Side-chain replacements in a minibinder against superoxide dismutase [Cu-Zn]

Target, superoxide dismutase [Cu-Zn]: MVKAVAVLRGDAKVGGTVVFEQESESAPTTITWDITGNDANAKRGFHIHTFGDNTNGCTSAGPHFNPHGKTHGAPTDEARHVGDLGNLETDGQGNAKGSVKDEHVKLIGPHSVIGRTVVIHAGTDDLGKGDNEESLKTGNAGPRPACGVIGISS

Starting binder: QQMSRKQVLRRYRKAMDYFDDQLEGLMAEFAAASGGEQRAVQRRIQALFRRFRRVDRRYYRLWEAAA

Modelled complex:
């Protein structure tokens, strides 16, 4: 069992926590989020980015974590970045709270996401289905109002 | 404002797309480079991050005003 956590912060009021738990390298990773301060009744892009570097806000986190050289997609697509966690849905108060098990995100092994950055976006991820080339890179998810480095947790 | 809100949003979107394109190219250079060449590419990546931090913040403020 490995547990990790990211505390999402930024210049905006969006923030919260994302908890990762993995039993073994072959097991799916359970990802649990509690993020507040979003627009109400919206979908917001939710991705793991390559660098655990917030020295230039969330832009220094770099691109989606993509160790296998795939295009951007939905979490259920064969062609997706390891970091492609789709959209989080916000409620009438702008809160996103939920959990998922993901087969691609790892805490254990050579492609561990520990030390990388979780980003919540201000726009909606088009899941690689958009009408432009950017869709296959970022999903057109827009600005990065909050992010946090994924650290080993107790 | 002289420019429409849609025109300003399009300019910021294009700037962020340019950032994504440049970063993709620099990441590929970094992966192919070694030694001092790799360090030089790293410095270019860091400069790109500094430049686009301001753009991302302005884009978010415009985005937030749209909501």
């Amino acid at each position: 069992m490995v547990k990790a956590v990211a505390v999402l912060r930024g210049d905006a009021k969006v923030g919260g926590t994302v908890v990762f738990e993995q039993e073994s390298e072959s097991a799916p990773t359970t990802i649990t989020w509690d993020i507040t301060g979003n627009d109400a009744n919206a979908k917001r892009g939710f991705h793991i980015h390559t660098f655990g570097d917030n020295t230039n806000g969330c832009t220094s986190a770099g691109p989606h974590f993509n160790p296998h050289g795939k295009t951007h997609g939905a979490p259920t697509d064969e062609a997706r970045h390891v970091g492609d966690l789709g959209n989080l849905e916000t409620d009438g108060q702008g809160n996103a709270k939920g959990s998922v098990k993901d087969e691609h995100v790892k805490l254990i092994g050579p492609h561990s996401v520990i030390g990388r950055t979780v980003v919540i976006h201000a726009g909606t991820d088009d899941l690689g289905k958009g009408d432009n080339e950017e869709s296959l890179k970022t999903g057109n998810a827009g600005p990065r109002p909050a992010c946090g480095v994924i650290g080993i947790s107790s | 404002q002289q420019m429409s809100r849609k025109q300003v949003l399009r300019r910021y979107r294009k700037a962020m797309d340019y950032f994504d394109d440049q970063l993709e190219g620099l990441m590929a250079e970094f992966a192919a480079a070694s030694g001092g060449e790799q360090r030089a590419v790293q410095r270019r990546i860091q400069a790109l991050f500094r430049r686009f931090r301001r753009v991302d913040r302005r884009y978010y403020r415009l985005w937030e005003a749209a909501a």

All structures and binding effects described here were computed, and would need experiments to confirm them.

Trial 1. According to the prediction, the Phe19Leu variant bound the target worse than the starting design, which remained the running best. Phe19, in the binder's first helix, had only grazed the target's Thr59 and Arg144, and the smaller leucine made no lasting contact. Several contacts shifted elsewhere, so the ring may have helped position its neighbours.

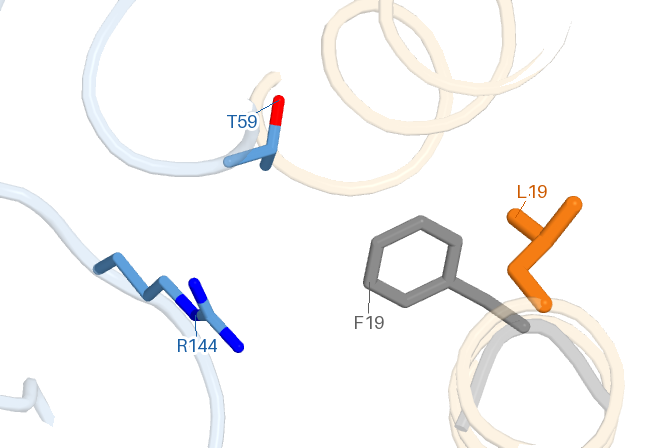
Phe19Leu beside the target's Thr59 and Arg144, with the old side chain in gray, the new one in orange and target residues in blue. Dashes in these pictures mark polar contacts in a single prediction; the discussion ignores those that don't recur across predictions.

Trial 2. For Trp63Tyr, the computed verdict was neutral, and the replacement was not kept. In the second helix, Trp63 had rested on the target's Ala122, Gly123, Gly142 and Pro143 and hydrogen-bonded to the Ala122 backbone. Tyrosine gave up that bond and Gly142, which the binder's Tyr59 picked up. A smaller aromatic ring apparently sufficed.

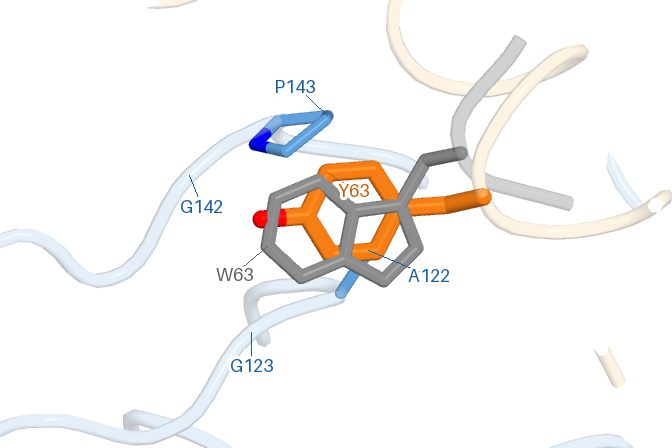
Trp63Tyr with the target's Ala122, Gly123, Gly142 and Pro143.

Trial 3. The Glu24Lys + Phe52Asp + Tyr60Trp variant was expected to bind far less avidly than the running best. It could not be placed reliably on the target. Previously, Glu24 had formed a salt bridge with the target's Lys137, Phe52 had brushed its Thr59, and Tyr60 had lain against its Ala12, Ala122, Pro143 and Pro145. The charge reversal, the new carboxylate or the bulkier ring could each have been responsible.

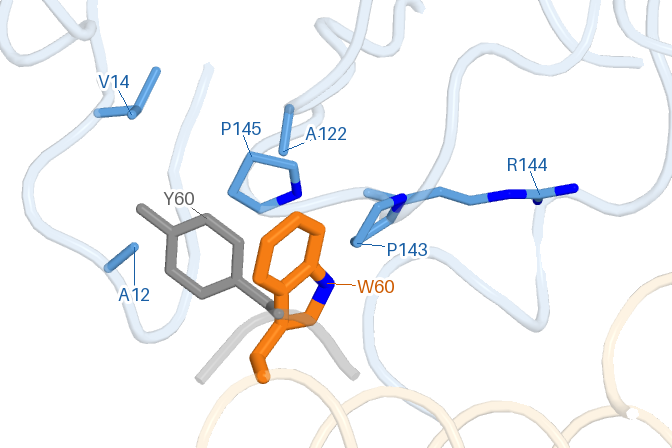
Tyr60Trp laid onto the earlier design's pose, near the target's Ala12, Ala122, Pro143 and Pro145.

Trial 4. With Phe49Gln in the binder, the complex was predicted to be far less stable. Phe49, in the second helix, had covered the target's Phe51, Asn56, Thr59, Ser60 and Gly62, with a backbone hydrogen bond to Thr59. The variant had no dependable binding arrangement, suggesting that a flexible, polar amide could not stand in for a broad ring against these loop residues.

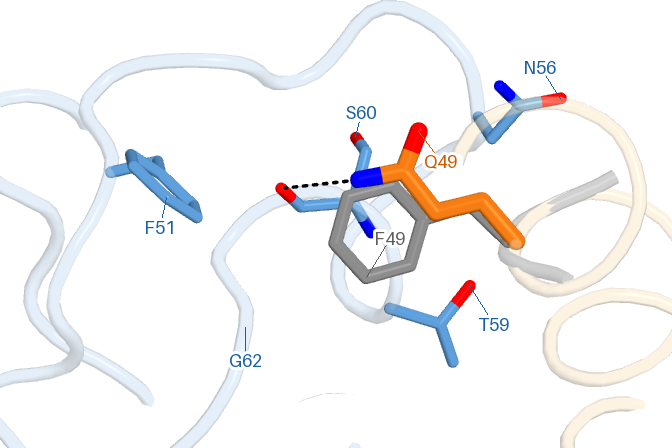
Phe49Gln with the target's Phe51, Asn56, Thr59, Ser60 and Gly62.

Trial 5. After Arg53Tyr, the predicted affinity was higher, and this variant became the running best. Arginine at this second-helix position had touched the target's Asn56, whereas tyrosine reached Gly57 as well. The binder's Tyr59 also met the target's Gly142, although Arg57 lost its salt bridge to the target's Asp11. A long, positive side chain was perhaps a poor match for this uncharged stretch of loop.

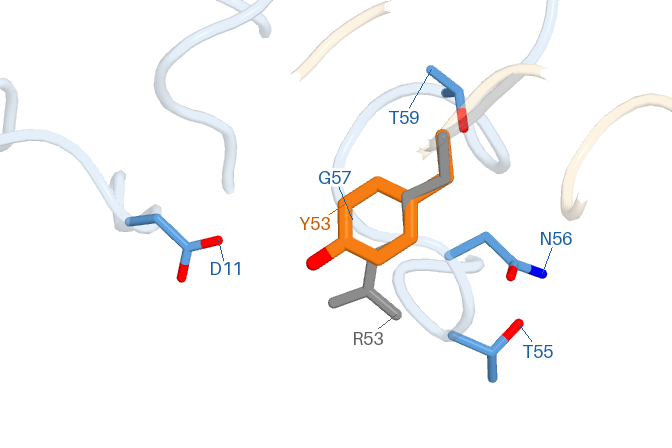
Arg53Tyr near the target's Asp11, Asn56, Gly57 and Thr59.

Trial 6. The prediction had the Asp56Thr variant binding far worse than the running best. Asp56, in the second helix, had sat against the target's Thr59 and hydrogen-bonded to the backbone of its Arg144. With threonine, no trustworthy complex emerged. A carboxylate is a good acceptor for a backbone NH, and the branched, neutral threonine probably could not reproduce that geometry.

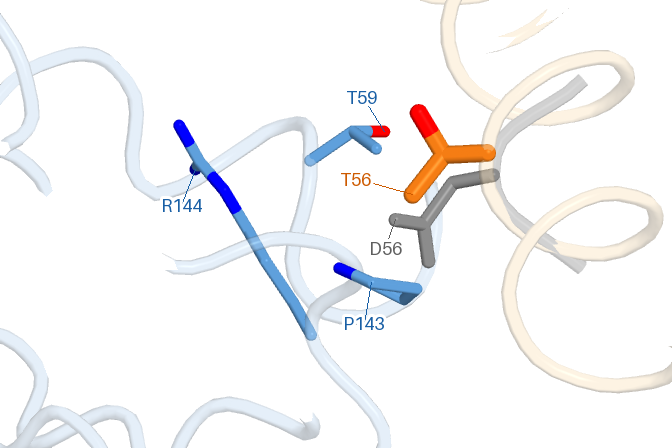
Asp56Thr laid onto the earlier design's pose, with the target's Thr59, Pro143 and Arg144.

Trial 7. For Arg13Lys + Asp17Leu + Phe49Tyr, the computed verdict was a large loss. Arg13 had skimmed the target's Asn132, Asp17 had lain against its Glu134, and Phe49 had covered the patch around its Thr59. The variant's placement was too uncertain to reveal new contacts. Given trial 4, the added hydroxyl at position 49 was a plausible suspect, but it was not tested alone.

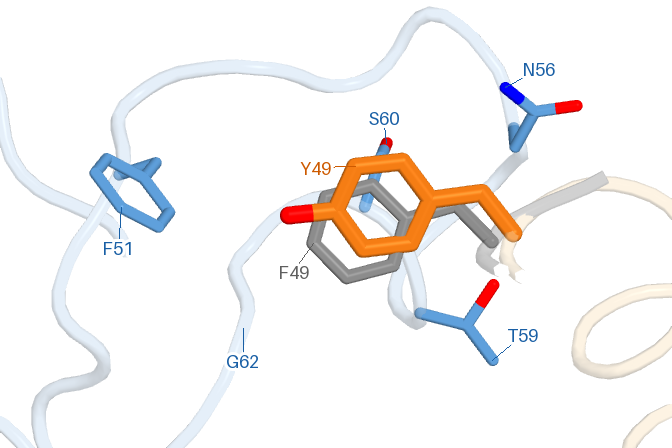
Phe49Tyr with the target's Phe51, Asn56, Thr59, Ser60 and Gly62.

Trial 8. The Asp21Glu + Phe49Tyr + Trp63Tyr variant was expected to bind less avidly than the running best. Glu21 lost the salt bridge that aspartate had made with the target's Lys137. Tyr49 kept the target's Asn56, Thr59 and Ser60, but not Phe51, Gly62 or the backbone hydrogen bond. Tyr63 again lacked the bond to the target's Ala122. Since that replacement had been neutral alone, the other two were likelier causes.

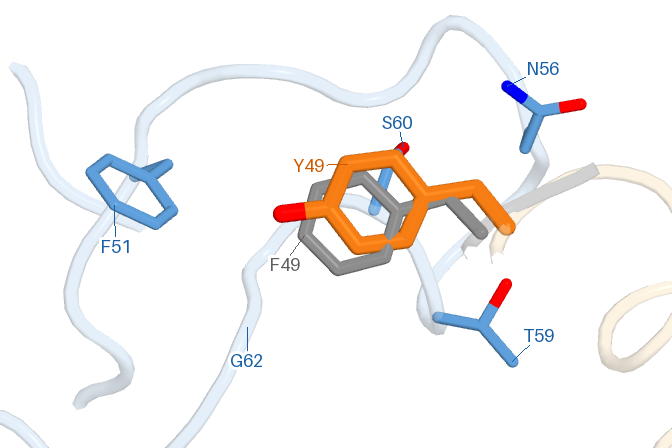
Phe49Tyr beside the target's Phe51, Asn56, Thr59, Ser60 and Gly62.

Trial 9. With Arg13Ala, the modelled complex was about as stable as before, and the running best was unchanged. Alanine gave up a faint contact between the first helix and the target's Asn132, while the binder's Arg57 regained its salt bridge to the target's Asp11. The Arg13 side chain seemed to contribute little.

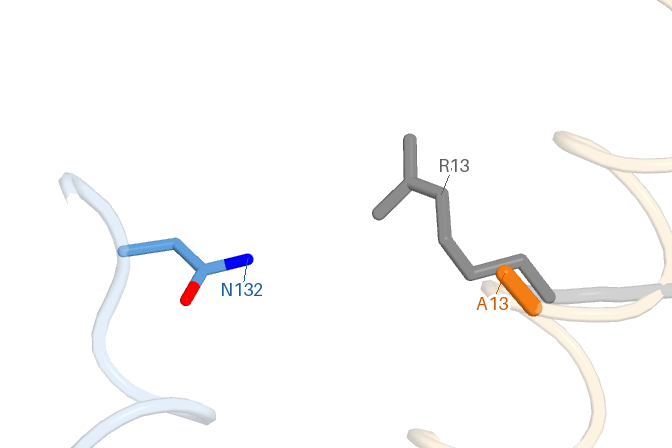
Arg13Ala near the target's Asn132.

Trial 10. After Asp20Lys, the predicted affinity was far lower. Asp20, in the first helix, had sat against the target's negatively charged Glu134, so a positive residue might have looked attractive. Yet the variant found no reliable position on the target. The target's Lys137 and Arg144 were also nearby and may have repelled the lysine: a charge has to suit its whole neighbourhood.

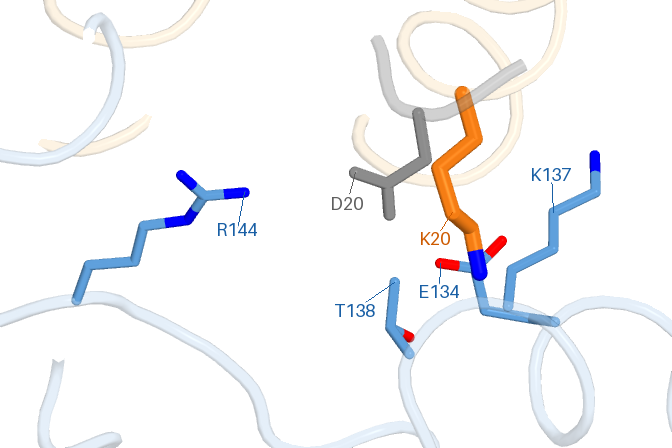
Asp20Lys laid onto the earlier design's pose, with the target's Glu134, Lys137, Thr138 and Arg144.

Trial 11. According to the prediction, the Arg13Gln variant bound much like the running best, and it was not kept. A glancing contact with the target's Asn132 was exchanged for one with its Asn140, and the bridge from Arg57 to the target's Asp11 returned. As with alanine, position 13 appeared tolerant.

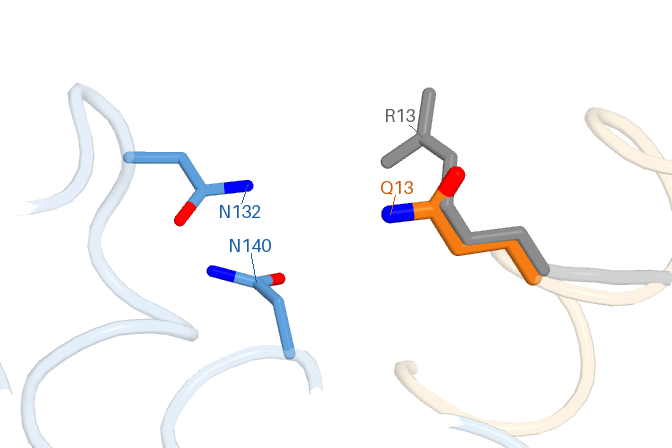
Arg13Gln near the target's Asn132 and Asn140.

Trial 12. For Tyr53Glu, the computed verdict was neutral, so tyrosine stayed. Glutamate preserved the contacts with the target's Asn56 and Gly57 and added a hydrogen bond to the Gly57 backbone. The binder's Arg57 again paired with the target's Asp11. Position 53 evidently did not require a ring, perhaps because a polar group could use the loop's exposed backbone.

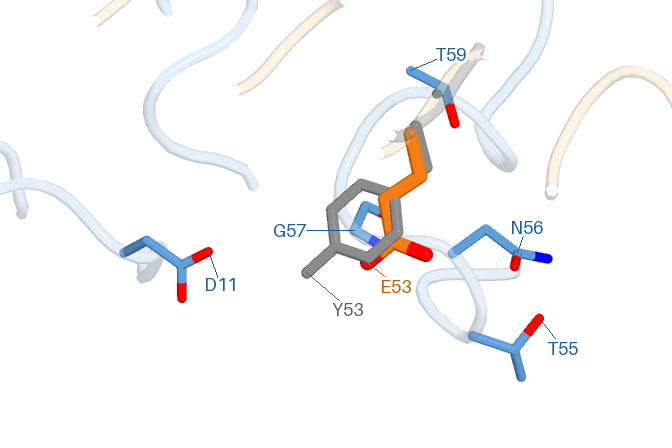
Tyr53Glu near the target's Asp11, Asn56, Gly57 and Thr59.

Trial 13. The Leu23Gln + Glu24Arg + Met27Glu variant was expected to bind far less avidly than the running best. In the first helix, Leu23 had touched the target's Gly62 and Pro63, and Met27 its Phe51 and Pro63. Neither polar successor held a contact. Arg24 put a positive charge beside the target's Lys137, where there had been a salt bridge, and Asp21 lost its own bridge to that lysine. Both lost packing and repulsion may have contributed.

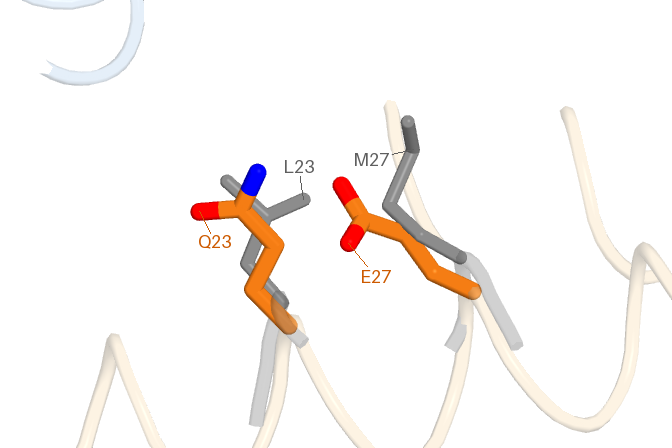
Met27Glu and Leu23Gln, with the old binder laid onto the new pose and no target residue close enough to draw.

Trial 14. Once the binder acquired Asp17Val, the complex was predicted to be more stable, making this the running best, with Tyr53 retained. Valine still lay against the target's Glu134 but no longer brought a like charge, which probably relieved repulsion. Contacts also changed along the first helix: Arg5 formed a salt bridge with the target's Asp39 while nearing its positive Arg44, and Tyr12 reached its Gly142. Asp20, Leu23 and Met27 each lost some packing.

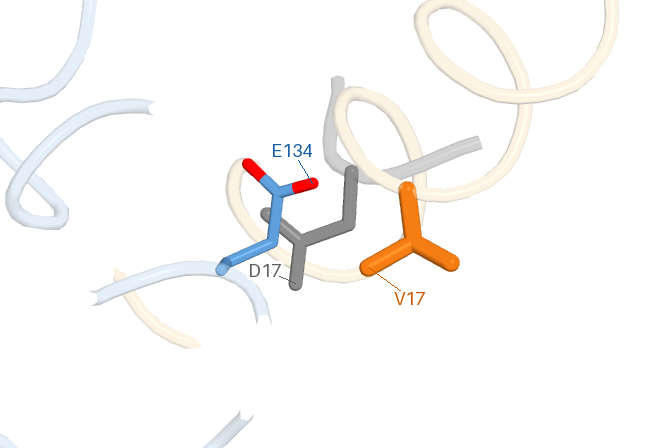
Asp17Val beside the target's Glu134.

Trial 15. After Arg13Trp + Tyr53Trp + Asp56Gly, the predicted affinity was far lower. Both tryptophans found partners: Trp13 hydrogen-bonded to the backbone of the target's Asn140, and Trp53 to its Asp11. Gly56, however, lost aspartate's packing against the target's Thr59 and Pro143 and its bond to the Arg144 backbone. Together with trial 6, this pointed to the removal of Asp56, though the combination could not prove it.

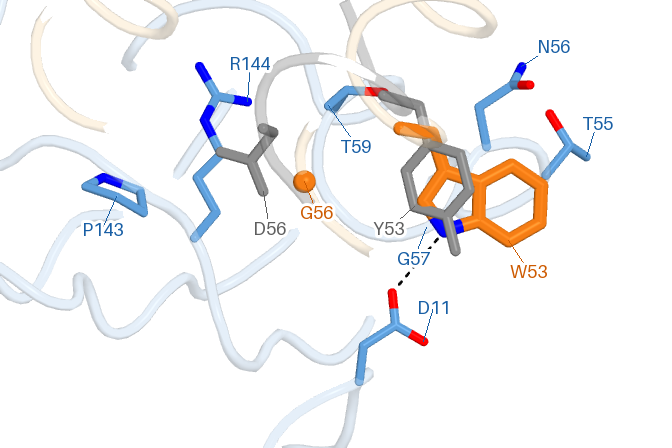
Tyr53Trp and Asp56Gly near the target's Asp11, Asn56, Gly57, Thr59, Pro143 and Arg144.

Trial 16. The prediction had the Lys14Gln + Phe49Tyr + Trp63Tyr variant binding far worse than the running best. Position 14 held no lasting contact before or after. Tyr49 again lacked the target's Phe51 and Gly62 and the backbone bond to Thr59, while Tyr63 kept the target's Ala122 and traded Arg44 for Gly123 and Pro143. The binder's Arg5 also lost its salt bridge. Phe49Tyr was the common thread with trials 7 and 8, which was suggestive without isolating it.

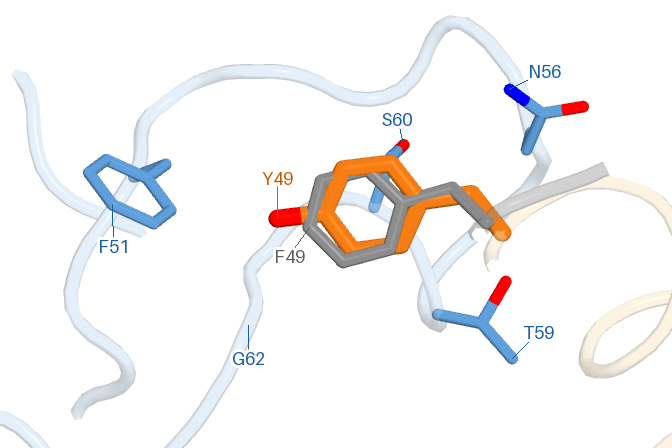
Phe49Tyr among the target's Phe51, Asn56, Thr59, Ser60 and Gly62.

Trial 17. For Tyr12Val, the computed verdict was a large loss. Tyr12 had rested on the target's Gly142 and Pro143, but valine made no lasting contact, and the neighbouring Arg13 came away from the target's Asn132 and Glu134. Aromatic rings sit well on glycine and proline, and valine was probably too short to span the gap.

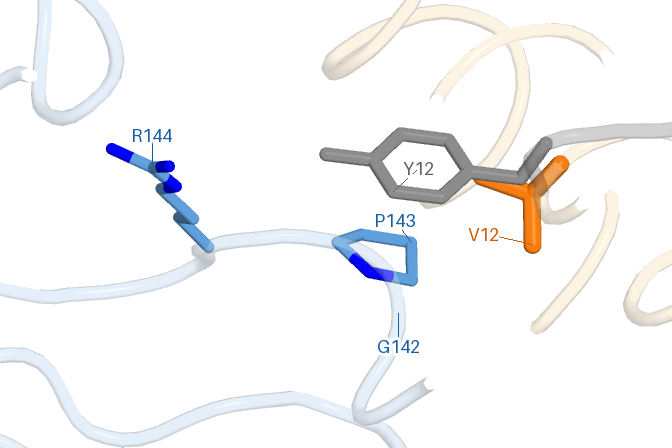
Tyr12Val with the target's Gly142, Pro143 and Arg144.

Trial 18. The Phe49Val variant was expected to bind far less avidly than the running best. Valine retained only the target's Asn56 and Ser60, losing Phe51, Gly62 and the backbone bond to Thr59. The binder shifted, making some new contacts but parting Arg5 from the target's Asp39 and Tyr12 from its Gly142. Hydrophobicity alone seemed insufficient at position 49, where size and shape probably mattered too.

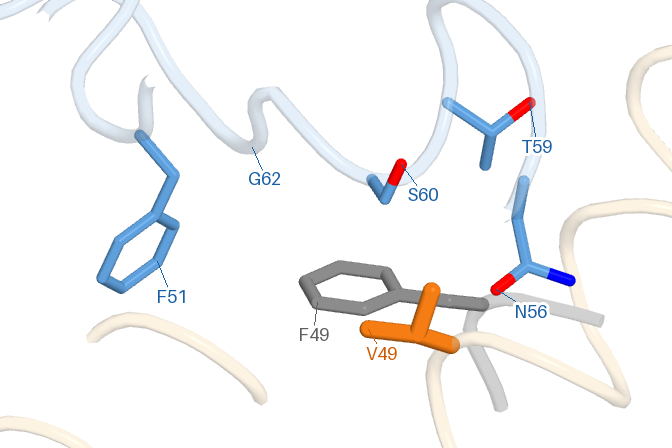
Phe49Val with the target's Phe51, Asn56, Thr59, Ser60 and Gly62.

Trial 19. With Arg13Gly + Met16Glu + Tyr53Asn, the complex was predicted to be more stable, and all three replacements were kept. Gly13 largely gave up arginine's packing against the target's Asn132 and Glu134. Where Met16 had made only faint contacts, Glu16 lay against the target's Thr138 and formed a salt bridge with its Arg144. Asn53 kept the target's Asn56, left Gly57 and made a backbone hydrogen bond to Thr59, as Phe49 lost its own. Elsewhere, Arg10 paired with the target's Asp131 and Leu9 reached its Gly123. The new salt bridges offered a plausible explanation, but no single replacement could be credited.

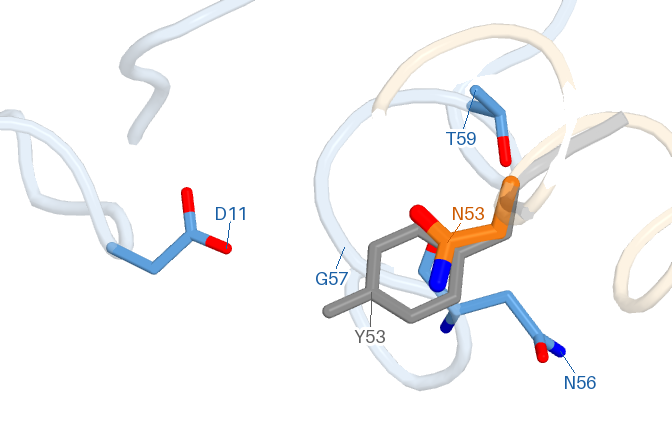
Tyr53Asn near the target's Asp11, Asn56, Gly57 and Thr59.

The best design overall came from trial 19. It carried Arg13Gly + Met16Glu + Asp17Val + Arg53Asn relative to the start and was predicted to bind far better, with a confidently modelled interface.

Final binder: QQMSRKQVLRRYGKAEVYFDDQLEGLMAEFAAASGGEQRAVQRRIQALFRRFNRVDRRYYRLWEAAA

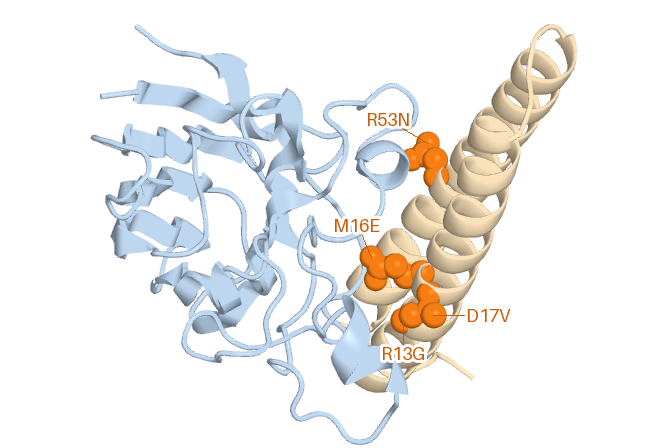
The whole final complex, with the target in pale blue, the binder in pale orange and side chains that differ from the start as orange spheres.

Against this target, the predictions favored aromatic side chains laid over loops, supported by well-placed carboxylates. The clearest anchors were Phe49 against the target's Asn56, Thr59 and Ser60, Tyr12 against its Gly142 and Pro143, and Asp56 bonded to its Arg144 backbone. Tyr60 and Trp63 covered the area around the target's Ala122, with tyrosine an acceptable alternative at 63 when tried alone. Position 17 did better with valine than aspartate beside the target's Glu134, and the best combination set Glu16 opposite its Arg144. Position 13 was permissive, and position 53 accepted tyrosine, glutamate or, in combination, asparagine in place of arginine.

The predictions argued against shrinking the rings at 12, 19 or 49, replacing Asp56, or putting lysine at 20. Tyrosine at 49, a positive charge at 24, polar residues at 23 and 27, aspartate at 52 and tryptophan at 60 appeared only in losing combinations, so they called for caution on less direct evidence.